User: The site on this target, ribosomal protein L11 methyltransferase from Parachlamydia, features a tryptophan with a leucine and an isoleucine nearby.

The target sequence: MITYRFFIRPQFSSEQAWEELENFGAQPLYSEETEGSKEVVASLGDISFSDFPFTSLQTIGAFAPIHFSPIDWESQWSAHGLDYRDGCVHLDLNQLIDAQNLPVIKLKPGPGFGDLSHASTRIVLRLMKDRVHGQAILDVGSGSGVLSLAAAIMGAKIVWGIDIDPEAVEHAKENLLLNELEGDITFSIEPPTHVLQQQQNILVLMNMIASEQAVAWKSLKSVHHLPGEALISGILQEERELYLQQALRWGWTLLDEIEEEGWLGLHFLRK

The starting minibinder, 68 residues long: RRKLADPDKLFRRLSRGQKFEVDDLWREFRKEREAAGGDADDDDAARALLEEAIAAVVARAVEQGQPI

How should I read the effects of editing the binder?

Model: Every structure and effect on binding here is a computed estimate, not a measurement. Each step is compared with the current lead, initially the starting binder.

User: The first step puts lysine in place of Arg1, tyrosine in place of Trp26 and lysine in place of Ala46. Arg1 grazes the target's Ser31 to Glu33, Trp26 rests on its Leu236, and Ala46 has no steady contact. Does predicted binding improve or worsen?

Model: Neither, so the lead stays. Lys1 makes a backbone hydrogen bond with the target's Glu33, while Tyr26 and Lys46 find no steady partner. The gain and loss may cancel.

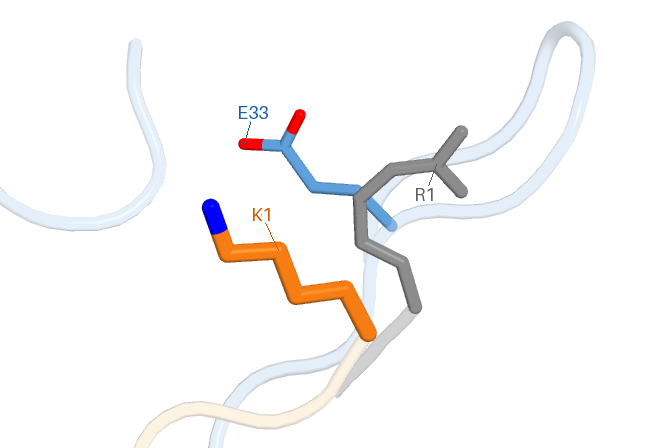
Lysine in place of Arg1 beside Glu33, with the old side chain gray, the new one orange and target residues blue. Throughout, dashed lines are the polar contacts of just the one model drawn; a bond that most other predictions lack is treated as absent in the text.

User: Next come tyrosine in place of Arg1, glutamine in place of Arg30 and glutamate in place of Ala59. Arg30 brushes the target's Glu238, and Ala59 sits against its Tyr30. Is affinity expected to increase?

Model: No; a large decrease is expected, and the binder's placement becomes uncertain. Losing positive charges and adding a negative one may suit this acidic surface poorly.

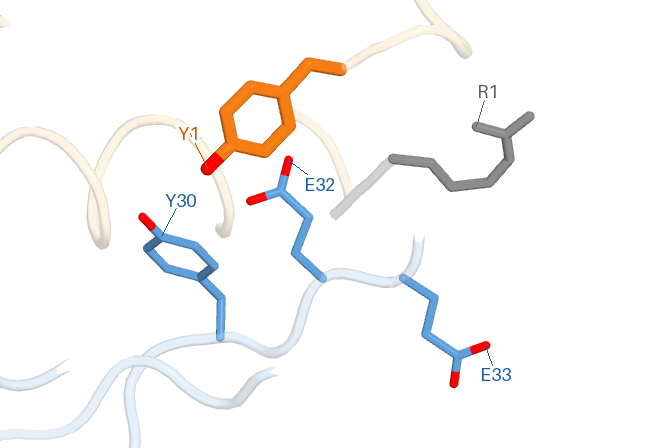
Tyrosine in place of Arg1, overlaid on the earlier pose, with target Tyr30, Glu32 and Glu33.

User: Take methionine in place of Leu10 and leucine in place of Phe20. Leu10 touches the target's Leu29, while Phe20 nestles among its His118, Asn207, Met208, Ile209 and Trp263. An upgrade?

Model: No, a predicted downgrade. Met10 has no steady contact, Leu20 reaches only His118 and Trp263, and the binder's Asp24 loses its hydrogen bond to His118. Leucine probably underfills the pocket, though Met10 may contribute.

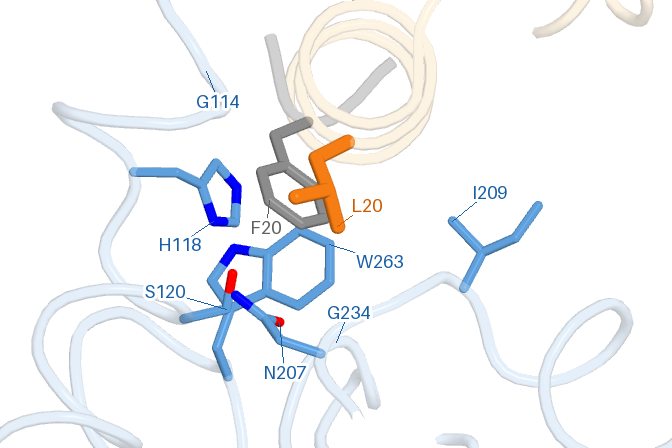
Leucine in place of Phe20, with target His118, Ile209 and Trp263.

User: What about glutamine in place of Arg2, phenylalanine in place of Lys3 and lysine in place of Arg27? Arg2 forms a salt bridge with the target's Glu32, Lys3 pairs backbones with its Ser31, and Arg27 bonds to its Glu261 backbone. Better or worse?

Model: Predicted binding worsens, and no reliable pose emerges. Lost charge near the binder's N-terminus could matter, but the edits cannot be separated.

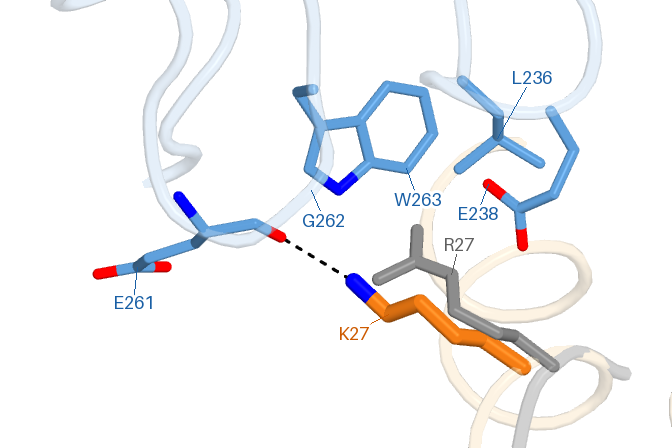
Lysine in place of Arg27, with target Glu261, Gly262 and Trp263.

User: Now leucine in place of Asp23, which lies against the target's Leu236 and Trp263, plus lysine in place of Ala46. Should affinity rise?

Model: Yes, an increase is expected, and both edits enter the current lead. Leu23 keeps those contacts and adds the target's Ile209, while Lys46 stays off the interface. This greasy patch likely prefers a hydrocarbon to a carboxylate.

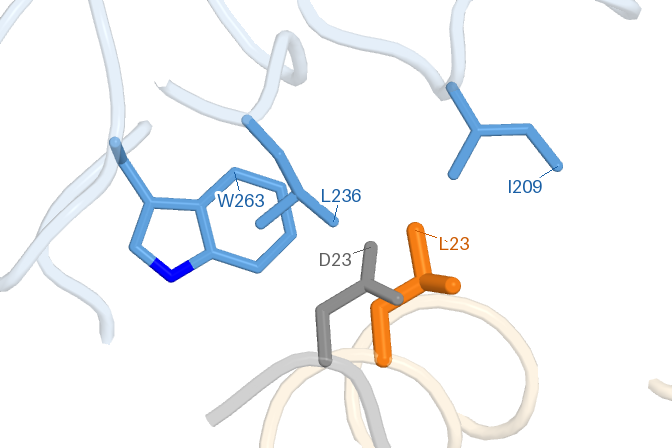
Leucine in place of Asp23, with target Ile209, Leu236 and Trp263.

User: Consider histidine in place of Arg1, which now touches and pairs backbones with the target's Glu33, and serine in place of Gly65, which skims its Phe68. Is that an upgrade?

Model: No, a modelled downgrade. His1 keeps the backbone bond and Ser65 meets Phe68, but the binder's Val62 leaves the target's Thr3. Reduced positive charge or a stiffer loop might be responsible.

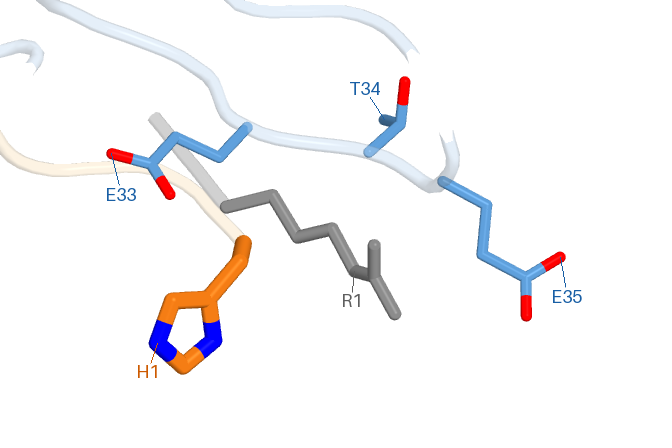
Histidine in place of Arg1, with target Glu33, Thr34 and Glu35.

User: Does binding improve or worsen with alanine in place of Leu10, now barely reaching the target's Leu29, and proline in place of Leu23, on the greasy patch?

Model: It is predicted to worsen. Ala10 has no steady contact, and Pro23 loses the target's Ile209. Proline lacks a backbone NH, so it may also distort the binder's second helix.

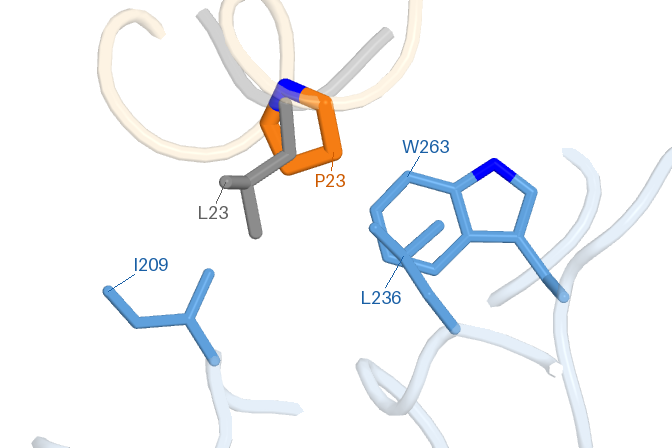
Proline in place of Leu23, with target Ile209, Leu236 and Trp263.

User: Then arginine in place of Ala5, which contacts the target's Trp18 and Leu29, with tyrosine in place of Trp26, on its Leu236. Is higher affinity expected?

Model: Yes, an increase is predicted, and both are carried forward. Arg5 still lies on the target's Trp18, bonds to its Glu15 backbone and forms a salt bridge with its Glu22. Tyr26 only grazes the target's Glu238, so Arg5, matching an acidic helix, is the likelier contributor.

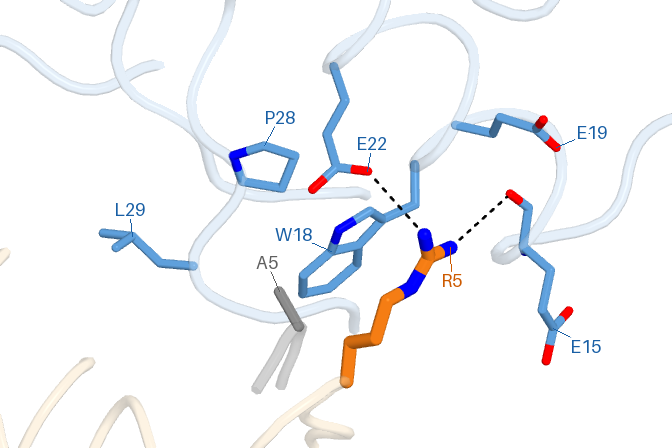
Arginine in place of Ala5, with target Glu15, Trp18 and Glu22.

User: Try glutamate in place of Arg16 and aspartate in place of Glu63. Arg16 has salt bridges to the target's Asp163 and Glu212, and Glu63 pairs backbones with its Ser69. An upgrade?

Model: No, more of a sidegrade in the predictions, so the lead stands. Asp63 keeps the pairing. Glu16 bonds to the target's Ile209 backbone, but loses the bridges and sits near the like-charged Glu212. The contacts don't explain why this is tolerated.

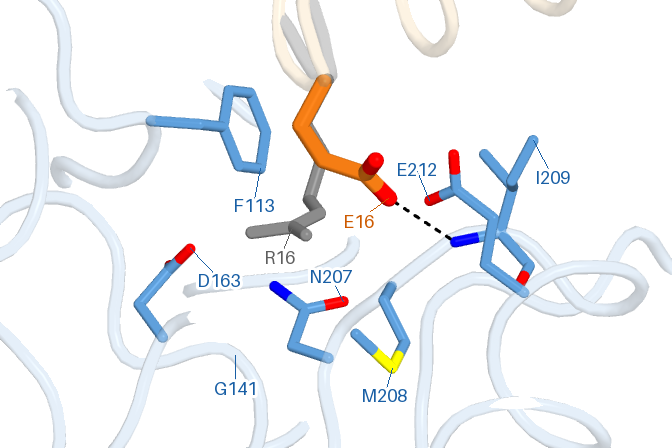
Glutamate in place of Arg16, with target Asp163, Ile209 and Glu212.

User: Next are alanine in place of Gly17, leucine in place of Arg27 and valine in place of Ala45. Gly17 skims the target's Phe113, Arg27 contacts its Leu236, Glu261 and Gly262, and Ala45 has no steady partner. Better or worse?

Model: Predicted binding improves, and all three join the current lead. Ala17 settles on Phe113, Leu27 trades the Glu261 bond for packing on the target's Trp263, and Val45 stays clear. The binder's Tyr26 now hydrogen-bonds to the target's Glu238. Added nonpolar contact plausibly helps, though no edit is isolated.

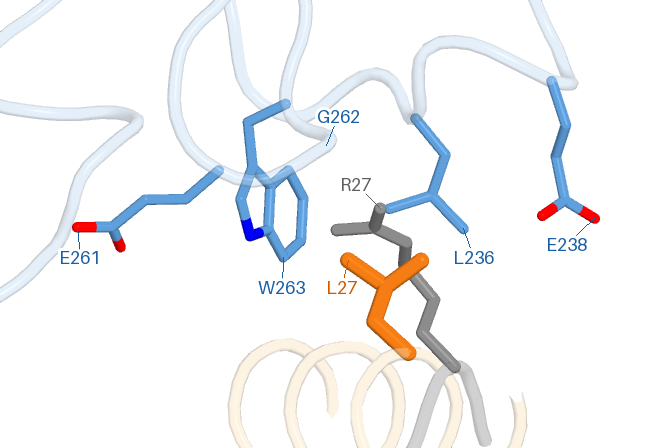
Leucine in place of Arg27, with target Leu236, Gly262 and Trp263.

User: Should affinity increase with leucine in place of Phe11, on the target's Ile209, and phenylalanine in place of Gln64, on its Ile71?

Model: No change is expected, and neither is kept. Leu11 retains Ile209, and Phe64 adds the target's Ser69 and Phe113, apparently without net benefit.

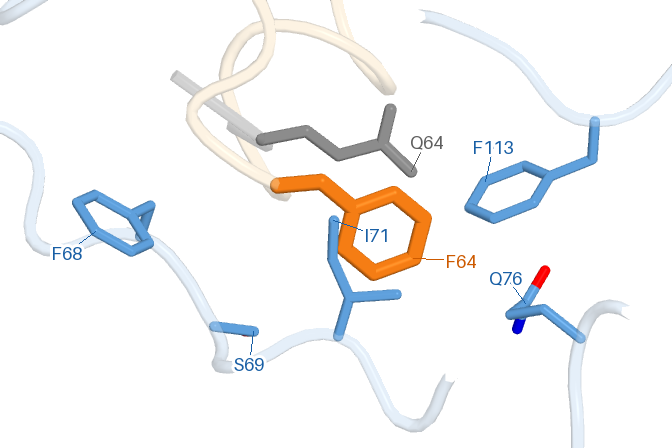
Phenylalanine in place of Gln64, with target Ser69, Ile71 and Phe113.

User: Take glutamine in place of Leu10, lysine in place of Ala17 and glycine in place of Ala59. The old residues touch the target's Leu29 (faintly), Phe113 and Tyr30, respectively. An upgrade?

Model: No, a predicted sidegrade, leaving the lead unchanged. Lys17 keeps Phe113 and bonds to the target's Gly110 backbone, while Gln10 and Gly59 make little contact. These shifts may offset each other.

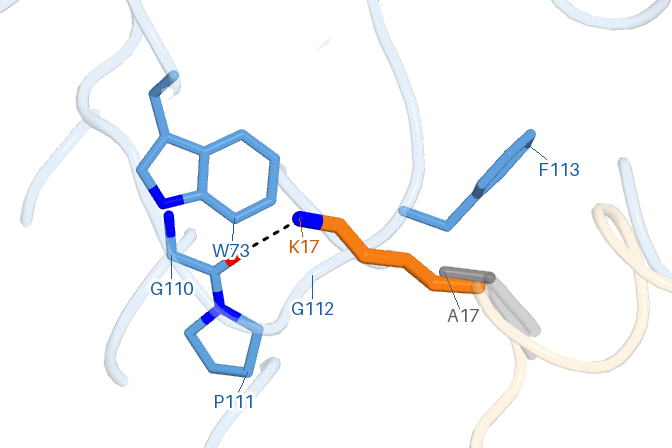
Lysine in place of Ala17, with target Gly110 and Phe113.

User: How about lysine in place of Arg1, now bridged to the target's Glu32, and isoleucine in place of Ala17, on its Phe113? Does binding improve or worsen?

Model: Neither; the prediction is neutral and the lead holds. Lys1 pairs backbones with the target's Glu33, and the binder's Arg2 takes over the bridge. Ile17 adds the target's Trp73 and Pro111, but the binder's Gln64 slips off Ile71, perhaps cancelling the gain.

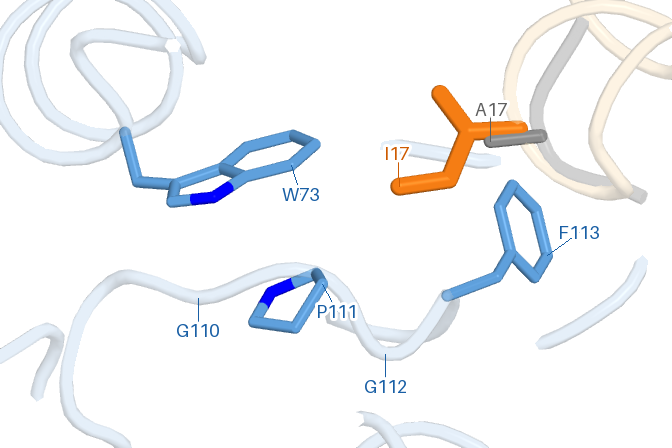
Isoleucine in place of Ala17, with target Trp73, Pro111 and Phe113.

User: Now tyrosine in place of Lys19, which bridges to the target's Glu212, and tryptophan in place of Asp24, which hydrogen-bonds to its His118 and Trp263. Is affinity expected to rise?

Model: No; a large drop is expected, with no dependable pose. Bulky rings probably disrupt those polar pairings and crowd the site, though either edit could dominate.

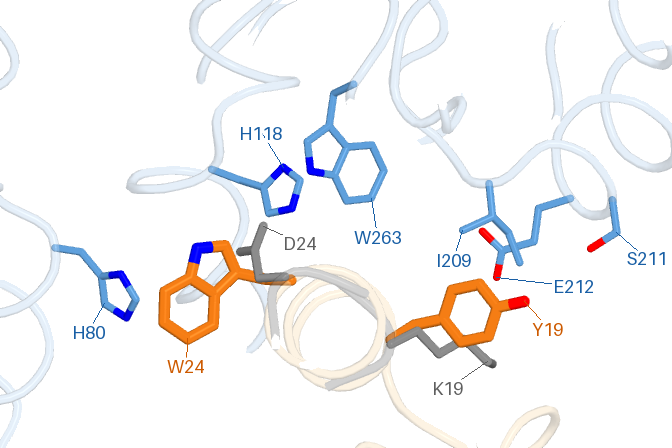
Tryptophan in place of Asp24 and tyrosine in place of Lys19, with target His118, Glu212 and Trp263.

User: Is lysine in place of Arg1, with serine in place of Lys3, an upgrade? The old residues engage the target's Glu32 and Ser31.

Model: No, a computed sidegrade, and it is not adopted. Lys1 bonds to the target's Glu33, the binder's Arg2 picks up Glu32, and Ser3 keeps the Ser31 bond, which needs only backbone atoms.

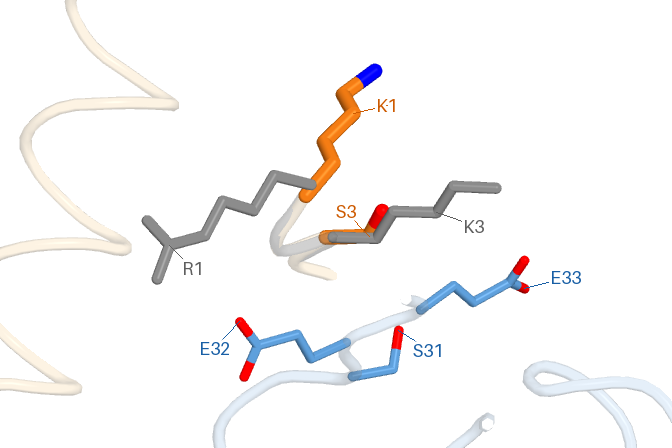
Lysine in place of Arg1 and serine in place of Lys3, with target Ser31, Glu32 and Glu33.

User: Which design comes out best?

Model: The one carrying Arg5, Ala17, Leu23, Tyr26, Leu27, Val45 and Lys46. It is predicted to bind far better than the start, with a confidently modelled interface.

Its sequence: RRKLRDPDKLFRRLSRAQKFEVLDLYLEFRKEREAAGGDADDDDVKRALLEEAIAAVVARAVEQGQPI

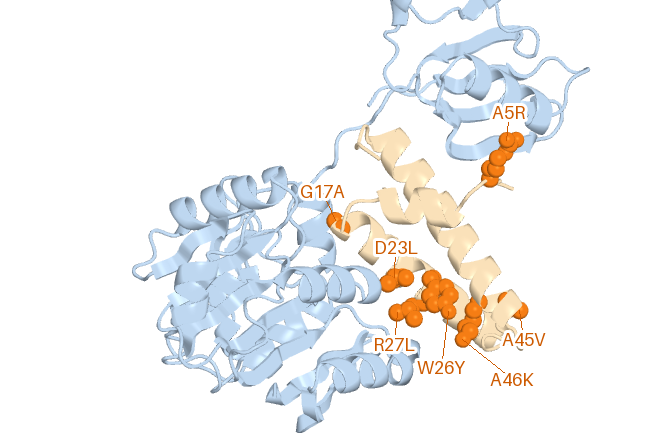
The final complex, target pale blue and binder pale orange, with changed side chains as orange spheres.

User: So what does this target want?

Model: The predictions favor a nonpolar face on the binder's second helix: Phe20 in the pocket, Leu23 and Leu27 around the target's Leu236 and Trp263, and alanine or something larger at 17 against its Phe113. Around that, they favor binder Asp24 bonding to His118 and Trp263, Lys19 facing Glu212, Tyr26 and Arg30 facing Glu238, and Arg5 facing Glu22, with positive charge near the target's Glu32.

Binder positions 11, 16 and 64 appear tolerant. Judging from combined edits, the predictions disfavor shrinking Phe20, proline at 23, bulky rings at 19 and 24, and stripping positive charge from the binder's first two residues.